# Substitutions in a minibinder against a single-stranded DNA endonuclease

The target is a single-stranded DNA endonuclease from Alphaproteobacteria.

Target sequence: MILIPDDIRERLLANGAAERETDHVPVVKLFDPTGAATWLITEMMPDGDSLFGLCDLGFGCPELGYVSLAELERVKGPLGLGIERDIHFEARLPLSVYAEAARIAGRITESERVLAQAAAALRIRNPEIPPEGAGPTRR

Starting binder sequence: MKEMFEELDKMFEEIKKMNIKELAEENKALPKIYDEYLDKYFDEMTEEEYKRYNKILDELFELNMKELFRKVKEAQ

Predicted starting complex, target first:
């Protein structure tokens, strides 16, 4: 499958060309169907290869960072399966919220409950983050 | 929430029976299952229940990966 179709590429490049630091909403989710790795990508650098986002390699330490598109395209697993794009992925929250949710959960998560808790926690530390479905407190 | 833990326990036995294609699909499905159960039960989980839940999901993921690689190696 094409990991970064043209329309997604244009969005990622536009985000990467921004002159000031912006907390972008993730544009694409990539994952290894035969491994633990998941990526939420917000930006592509002008080289057309360096992708920036939230990287979860499956060791309980999701972190912001870079990954090479060419390296992802060369990954081959069982049955010749490579890295895939989650065609159903739709993000509505800034990358920082997904990063905080992943810190809470120990892995990248799309749980609305955990995302709401992450958003609420970030509003306390940075009140410029718009409120989005504040999550209930864990017991 | 008992039903969640019971279903997760059944998945350990189901994964052992899966072929290579089924294991690849299950590996893709596990994060979605994780998120769905969090959405349903996150508010009522104690910290101990949450730790148990994460441990079970980590173990399911590890088993799925081990079975996948083992069966690929056997097919070669």
């Amino acid at each position: 499958m094409i990991l970064i179709p043209d329309d997604i590429r244009e969005r990622l490049l536009a985000n990467g060309a921004a002159e000031r630091e912006t907390d972008h909403v993730p544009v694409v989710k990539l994952f290894d169907p035969t491994g633990a790795a998941t990526w939420l990508i917000t930006e592509m650098m002008p080289d057309g290869d360096s992708l920036f986002g939230l990287c979860d390699l499956g060791f309980g330490c999701p972190e912001l960072g870079y990954v090479s598109l060419a390296e992802l395209e060369r990954v081959k697993g069982p049955l010749g399966l490579g890295i895939e794009r989650d065609i159903h992925f739709e993000a509505r929250l800034p990358l920082s919220v997904y990063a905080e949710a992943a810190r809470i959960a120990g892995r990248i998560t799309e749980s609305e409950r955990v995302l709401a808790q992450a958003a609420a926690a970030l509003r306390i530390r940075n009140p410029e983050i718009p409120p989005e479905g504040a999550g209930p407190t864990r017991r | 929430m008992k039903e969640m833990f019971e279903e997760l326990d059944k998945m350990f036995e189901e994964i052992k029976k899966m072929n290579i294609k089924e294991l690849a699909e299950e590996n893709k499905a596990l994060p979605k299952i994780y998120d769905e159960y969090l959405d349903k039960y996150f508010d009522e989980m104690t910290e101990e229940e949450y730790k148990r839940y994460n441990k079970i999901l980590d173990e399911l993921f590890e088993l799925n990966m081990k079975e996948l690689f083992r069966k690929v190696k056997e097919a070669q």

All structures and effects on binding described here are computed predictions, not measurements.

## Helix 2 and the target's loops

Variant Ala24Leu has higher predicted affinity than the starting binder. Ala24, on the binder's second helix, only grazes target Pro33, Thr34 and Leu81, whereas leucine packs against Leu81. The larger hydrophobic side chain probably fills the space beside this loop better, enough to outweigh the loss of packing between binder Ile20 and target Leu79 and of a salt bridge between binder Lys28 and target Glu84. This variant becomes the parent, the design on which further substitutions are made.

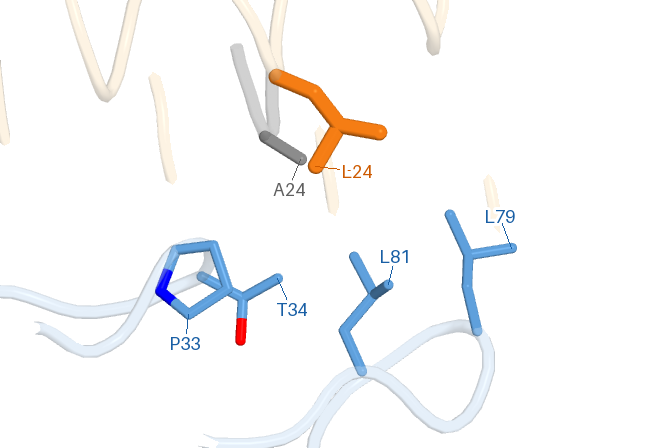
Ala24Leu beside target Pro33, Thr34, Leu79 and Leu81, with the old side chain gray, the new one orange and target residues blue. Dashes in these pictures mark polar contacts in a single prediction; the description keeps to bonds found in a majority of the models.

Ile20Leu makes no appreciable difference to predicted binding. In the parent, binder Ile20 just brushes target Leu79, and leucine settles against it more fully. Exchanging one hydrophobic isomer for the other appears to add too little to matter, so Ile20 stays.

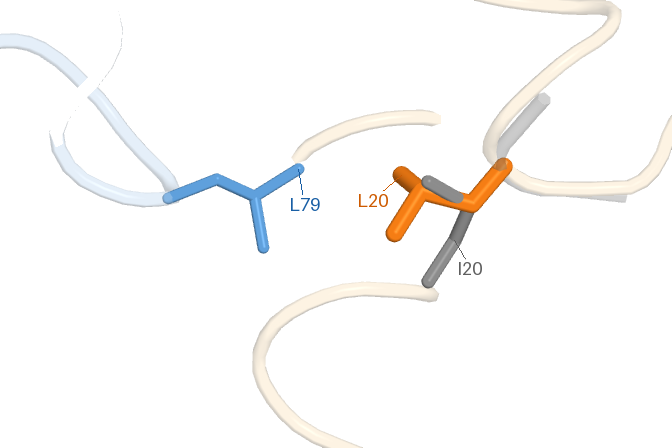
Ile20Leu beside target Leu79.

The variant with Asn27Thr and Asp43Ser is dropped, as it is predicted to bind worse. Binder Asn27 hydrogen-bonds to the backbone of target Pro33 and Gly35, but the shorter threonine reaches only Pro33. Farther along helix 2, serine replaces the salt bridge from Asp43 to target Arg113 with a hydrogen bond. Binder Met65 also loses its packing against target Gly35, although binder Lys28 regains its salt bridge. This variant alone cannot assign the loss to either substitution.

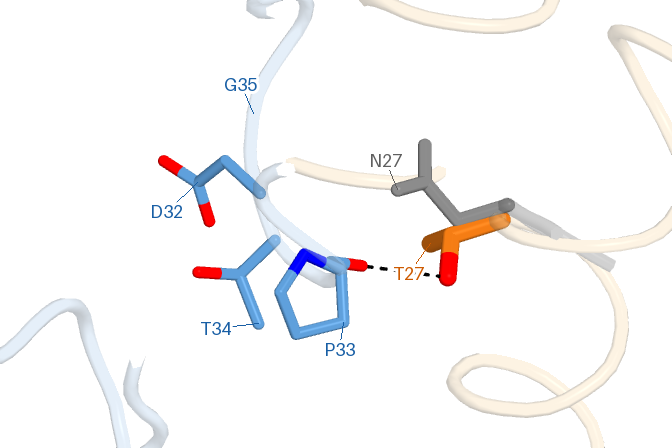
Asn27Thr beside target Asp32, Pro33, Thr34 and Gly35.

The variant combining Leu38Asn and Phe69His has predicted affinity similar to the parent's. Binder Leu38 rests against target Ser111, and asparagine contacts both Ser111 and Val114. On helix 3, histidine keeps the contact of Phe69 with target Pro78 and adds a hydrogen bond to the target's Thr34 backbone. Elsewhere, packing is gained at target Ile104 and Ala105 and lost at Thr109. These rearrangements bring no net benefit, and neither substitution is kept.

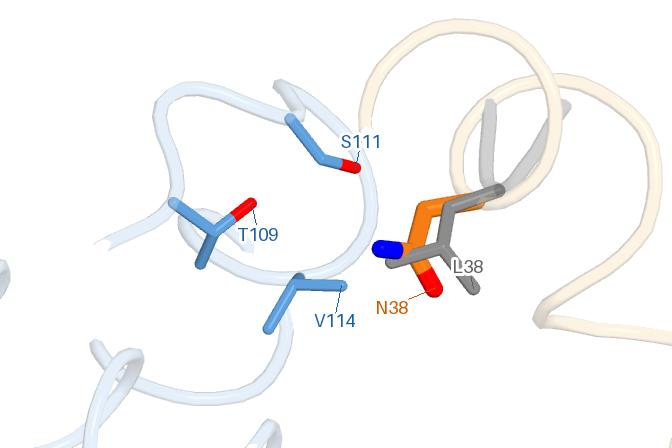
Leu38Asn beside target Thr109, Ser111 and Val114.

Asp39Tyr makes predicted binding far worse. Binder Asp39 hydrogen-bonds to target Ser111 and to the backbone of Glu112 and Arg113, where a target helix begins. A small carboxylate suits such a site, because the first turn of a helix exposes backbone NH groups. With tyrosine, the binder cannot be placed reliably on the target, plausibly because a bulky, neutral ring cannot cap the helix in this way.

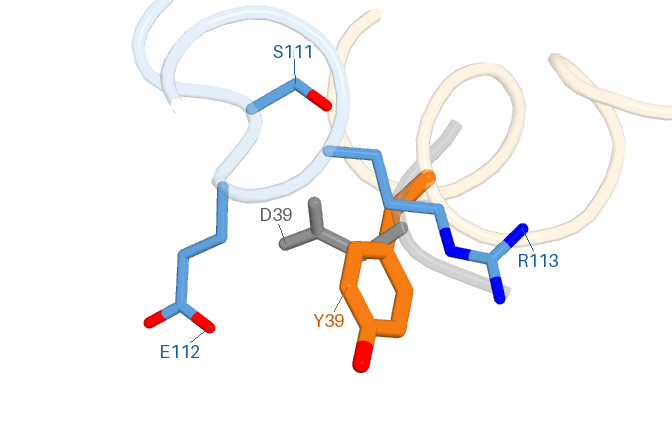
Asp39Tyr beside target Ser111, Glu112 and Arg113.

## The end of helix 3 and the binding face of helix 2

The variant with Met65Leu and Val72Met shows neither gain nor loss in predicted binding. Binder residue 65 lies against target Gly35 as either methionine or leucine. At binder position 72, the longer methionine keeps valine's contact with target Leu79 and also reaches Pro78. This end of helix 3 seems to accept different hydrophobic shapes, and the parent is unchanged.

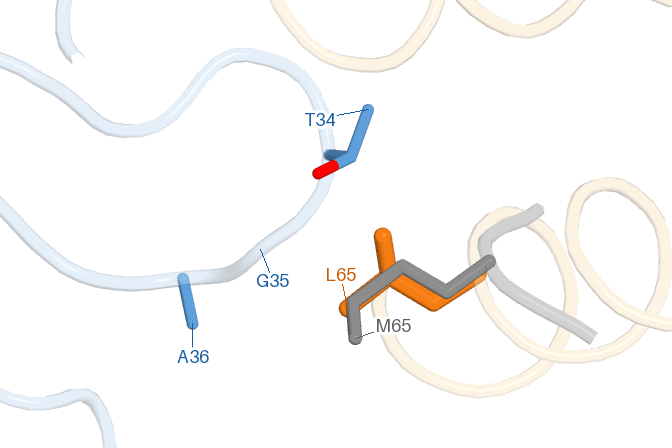
Met65Leu beside target Thr34, Gly35 and Ala36.

Variant Asp35Ser has lower predicted affinity than the parent. Binder Asp35 packs along target Thr109, Glu110 and Ser111, with hydrogen bonds to Thr109 and the Glu110 backbone. Serine retains only the bond to Thr109 and the packing against Ser111. It removes a negative charge close to that of target Glu110, and binder Asp39 gains a contact with target Glu112, but the smaller side chain may cover too little of the loop.

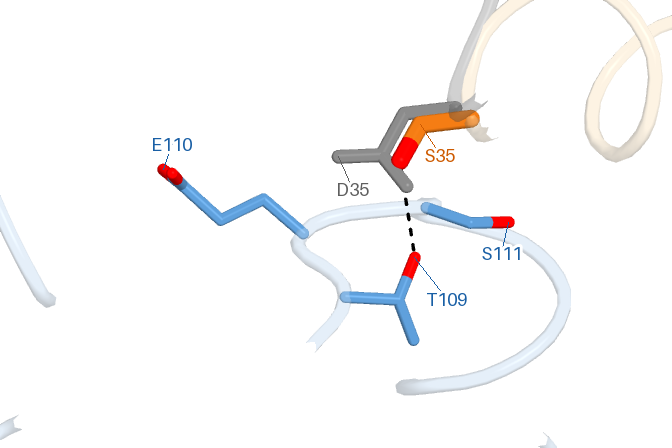
Asp35Ser beside target Thr109, Glu110 and Ser111.

Phe69Arg leaves the binder's predicted affinity about where it was. Both side chains lie against target Pro78, so the aliphatic part of arginine presumably stands in for the ring. An aromatic residue does not appear necessary here, but arginine offers no advantage and Phe69 remains.

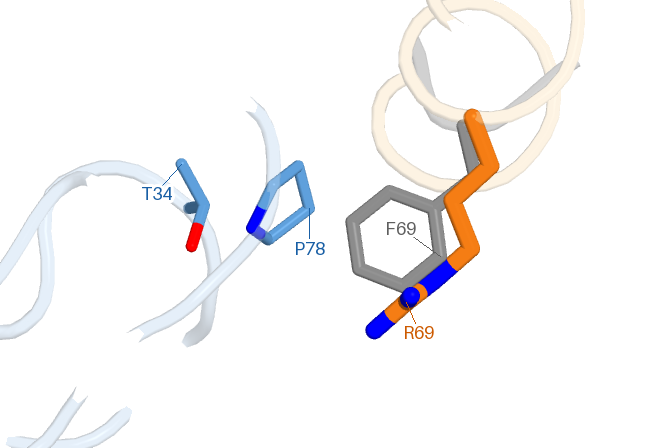
Phe69Arg beside target Thr34 and Pro78.

The Asp35Leu variant is discarded, with far worse predicted binding. The model finds no dependable bound arrangement, so leucine's contacts cannot be described. Leucine branches much as aspartate does, but its side chain cannot form hydrogen bonds. The likely problem is a hydrophobic group facing the polar target loop from Thr109 to Ser111.

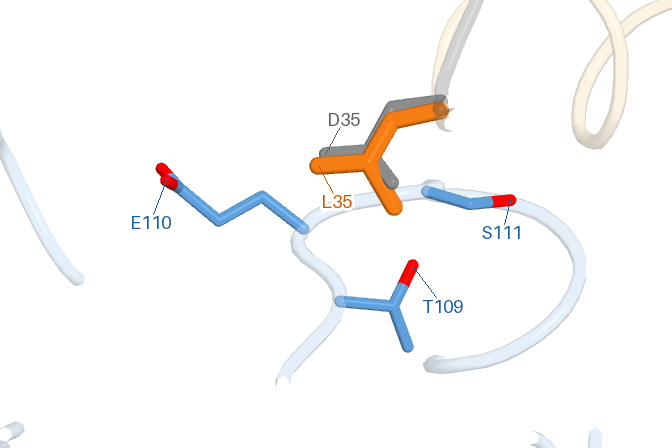
Asp35Leu, laid onto the parent's pose, beside target Thr109, Glu110 and Ser111.

Variant Leu24Thr has lower computed affinity than the parent. Binder Leu24 packs against target Leu81, whereas threonine makes only glancing contact with Leu81 and Pro33. The salt bridge from binder Lys28 to target Glu84 returns without making up the difference. Threonine thus resembles the original alanine, supporting the inference that this position needs hydrophobic reach.

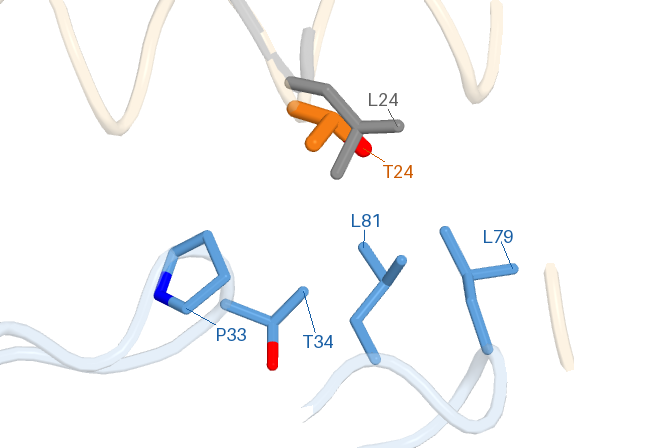
Leu24Thr beside target Pro33, Thr34, Leu79 and Leu81.

## Around target Gly35 and Arg113

Phe61Arg is predicted to make the design bind better. Phe61, on binder helix 3, scarcely reaches target Arg107. Arginine instead hydrogen-bonds to the backbone of target Gly35 and packs against Ala36. A long, flexible hydrogen-bond donor suits the exposed carbonyls of a loop, which probably explains the gain. This variant, carrying Leu24 and Arg61, becomes the parent.

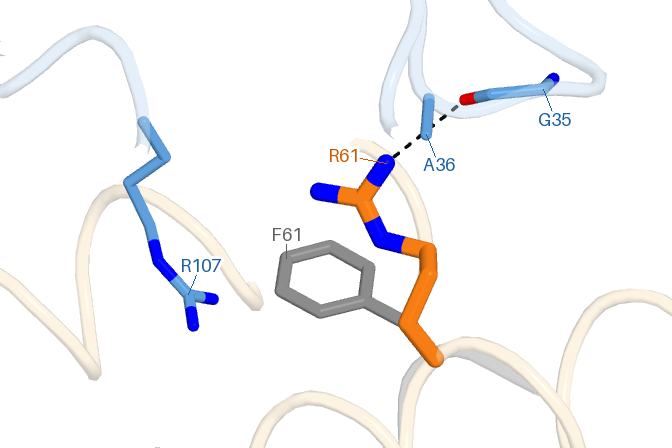
Phe61Arg beside target Gly35, Ala36 and Arg107.

The Asp43Ser variant brings no predicted gain or loss and is not carried forward. The salt bridge to target Arg113 again becomes a hydrogen bond, while other binder residues gain contacts with target Ala105, Val114 and the Arg113 backbone. The charge therefore seems dispensable. This points to Asn27Thr as the likelier cause of the earlier paired loss, although the two variants have different parents.

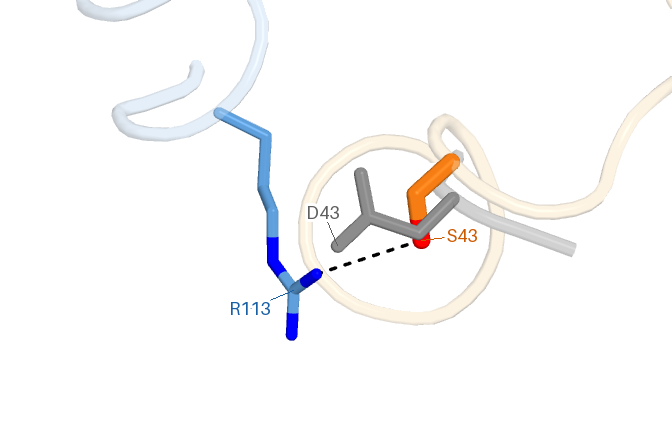
Asp43Ser beside target Arg113.

The variant combining Asp39Leu and Phe42Tyr has far lower predicted affinity than the parent. Leucine loses all the hydrogen bonds of binder Asp39 and only skims target Ser111 and Arg113. Tyrosine preserves the packing of binder Phe42 against target Arg113, Val114 and Gln117 and adds a hydrogen bond to Gln117. Binder Asn54 also gains a backbone hydrogen bond with target Arg107. The substitutions are not tested separately, but loss of the helix cap is the more plausible cause and agrees with Asp39Tyr.

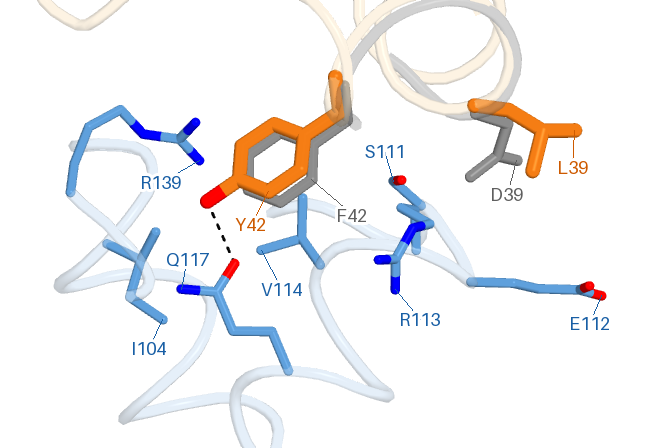
Phe42Tyr and Asp39Leu beside target Ile104, Ser111, Glu112, Arg113, Val114, Gln117 and Arg139.

Met65Arg has little effect on modelled binding. Arginine gives up methionine's packing against target Gly35 and only brushes Thr34. Elsewhere, binder Val72 loses contact with target Pro78, while packing is gained at target Ile104, Ala105 and Val114. Either these changes balance or the Gly35 contact contributes little. The parent keeps Met65.

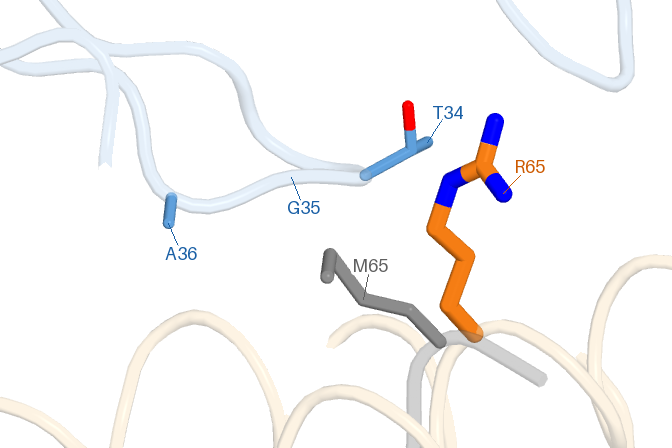
Met65Arg beside target Thr34, Gly35 and Ala36.

## Target Leu81 and the stretch from Ile104 to Ser111

The variant with Leu24Ile and Tyr50Phe is kept as the new parent, since it is predicted to bind better. Isoleucine packs against target Leu81 as leucine does. On helix 3, binder Tyr50 hydrogen-bonds to the backbone of target Ile104, whereas phenylalanine packs against Ile104 and Ala105, a nonpolar patch suited to a ring without a hydroxyl. Binder Lys28 and Tyr34 gain packing against target Pro33 and Ala105, respectively, and binder Asn54 gains a backbone hydrogen bond with target Arg107. A closer overall fit may explain the improvement, but neither substitution can be credited alone.

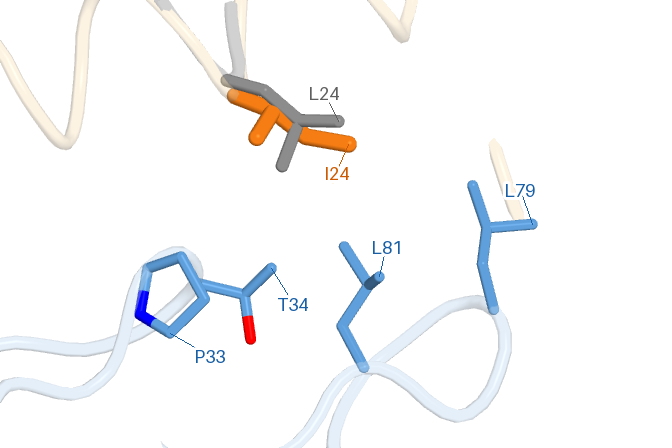
Leu24Ile beside target Pro33, Thr34, Leu79 and Leu81.

Variant Asp35Thr has predicted affinity similar to the parent's, and Asp35 stays. Threonine keeps the packing against target Ser111 but loses the hydrogen bonds to Thr109 and Glu110. Binder Lys28 loses its salt bridge, and binder Asn54 exchanges its hydrogen bond with target Arg107 for packing. The contacts do not explain why threonine is tolerated when serine, in an earlier parent, is not.

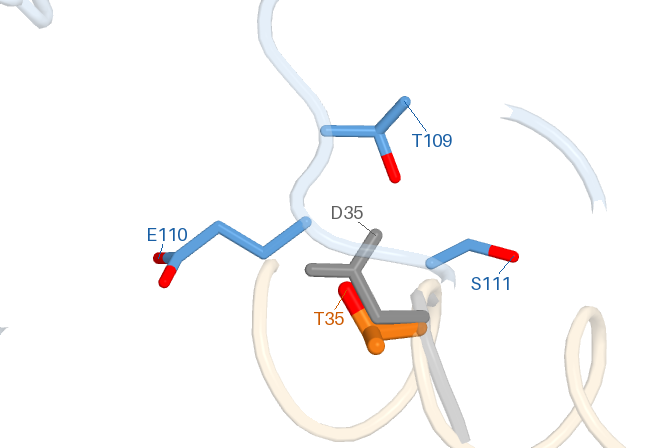
Asp35Thr beside target Thr109, Glu110 and Ser111.

Tyr34Phe and Asp35Asn together leave predicted binding essentially unchanged. Binder Tyr34 lies against target Ala105 and Arg107, while phenylalanine makes no consistent contact. Asparagine preserves aspartate's hydrogen bonds to target Thr109 and the Glu110 backbone without the nearby like charge. Binder Phe42 and Leu57 gain packing against target Ile104 and Arg107, respectively. Gains and losses may cancel, and neither substitution is adopted.

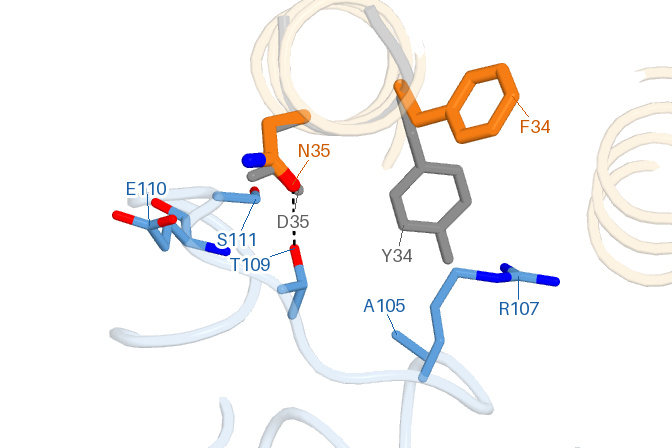
Asp35Asn and Tyr34Phe beside target Ala105, Arg107, Thr109, Glu110 and Ser111.

## The whole interface

The best design of the series differs from the start by Ala24Ile, Tyr50Phe and Phe61Arg. It is predicted to bind far better than the starting binder, and its interface is modelled with confidence.

Final binder sequence: MKEMFEELDKMFEEIKKMNIKELIEENKALPKIYDEYLDKYFDEMTEEEFKRYNKILDELRELNMKELFRKVKEAQ

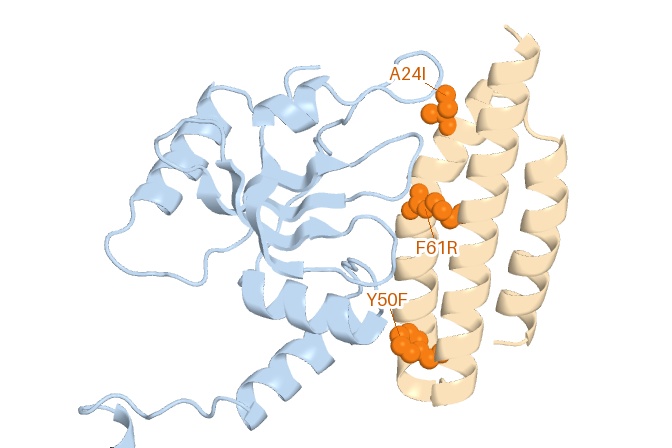
The final complex, with the target pale blue, the binder pale orange and the side chains that differ from the start as orange spheres.

The predictions favor a binder that meets the target's Thr109 to Arg113 segment with compact polar side chains. At binder position 39 they favor aspartate, which caps the target helix. Position 35 accepts aspartate or threonine, and asparagine at least alongside Tyr34Phe, so polarity seems to matter more there than charge. At the target's Pro33 to Ala36 loop, they favor side chains that hydrogen-bond to the backbone: binder Arg61 and probably Asn27.

The favored hydrophobic contacts are leucine or isoleucine at binder position 24, against target Leu81, and phenylalanine at position 50, against target Ile104 and Ala105, although Phe50 is tested only together with Ile24. Binder Phe42 supplies a ring against the target helix. Binder positions 20, 38, 43, 65, 69 and 72 tolerate the substitutions tried without a predicted gain.

The choices to avoid in the binder are tyrosine and probably leucine at position 39, leucine or serine at 35, short side chains at 24, and probably threonine at 27.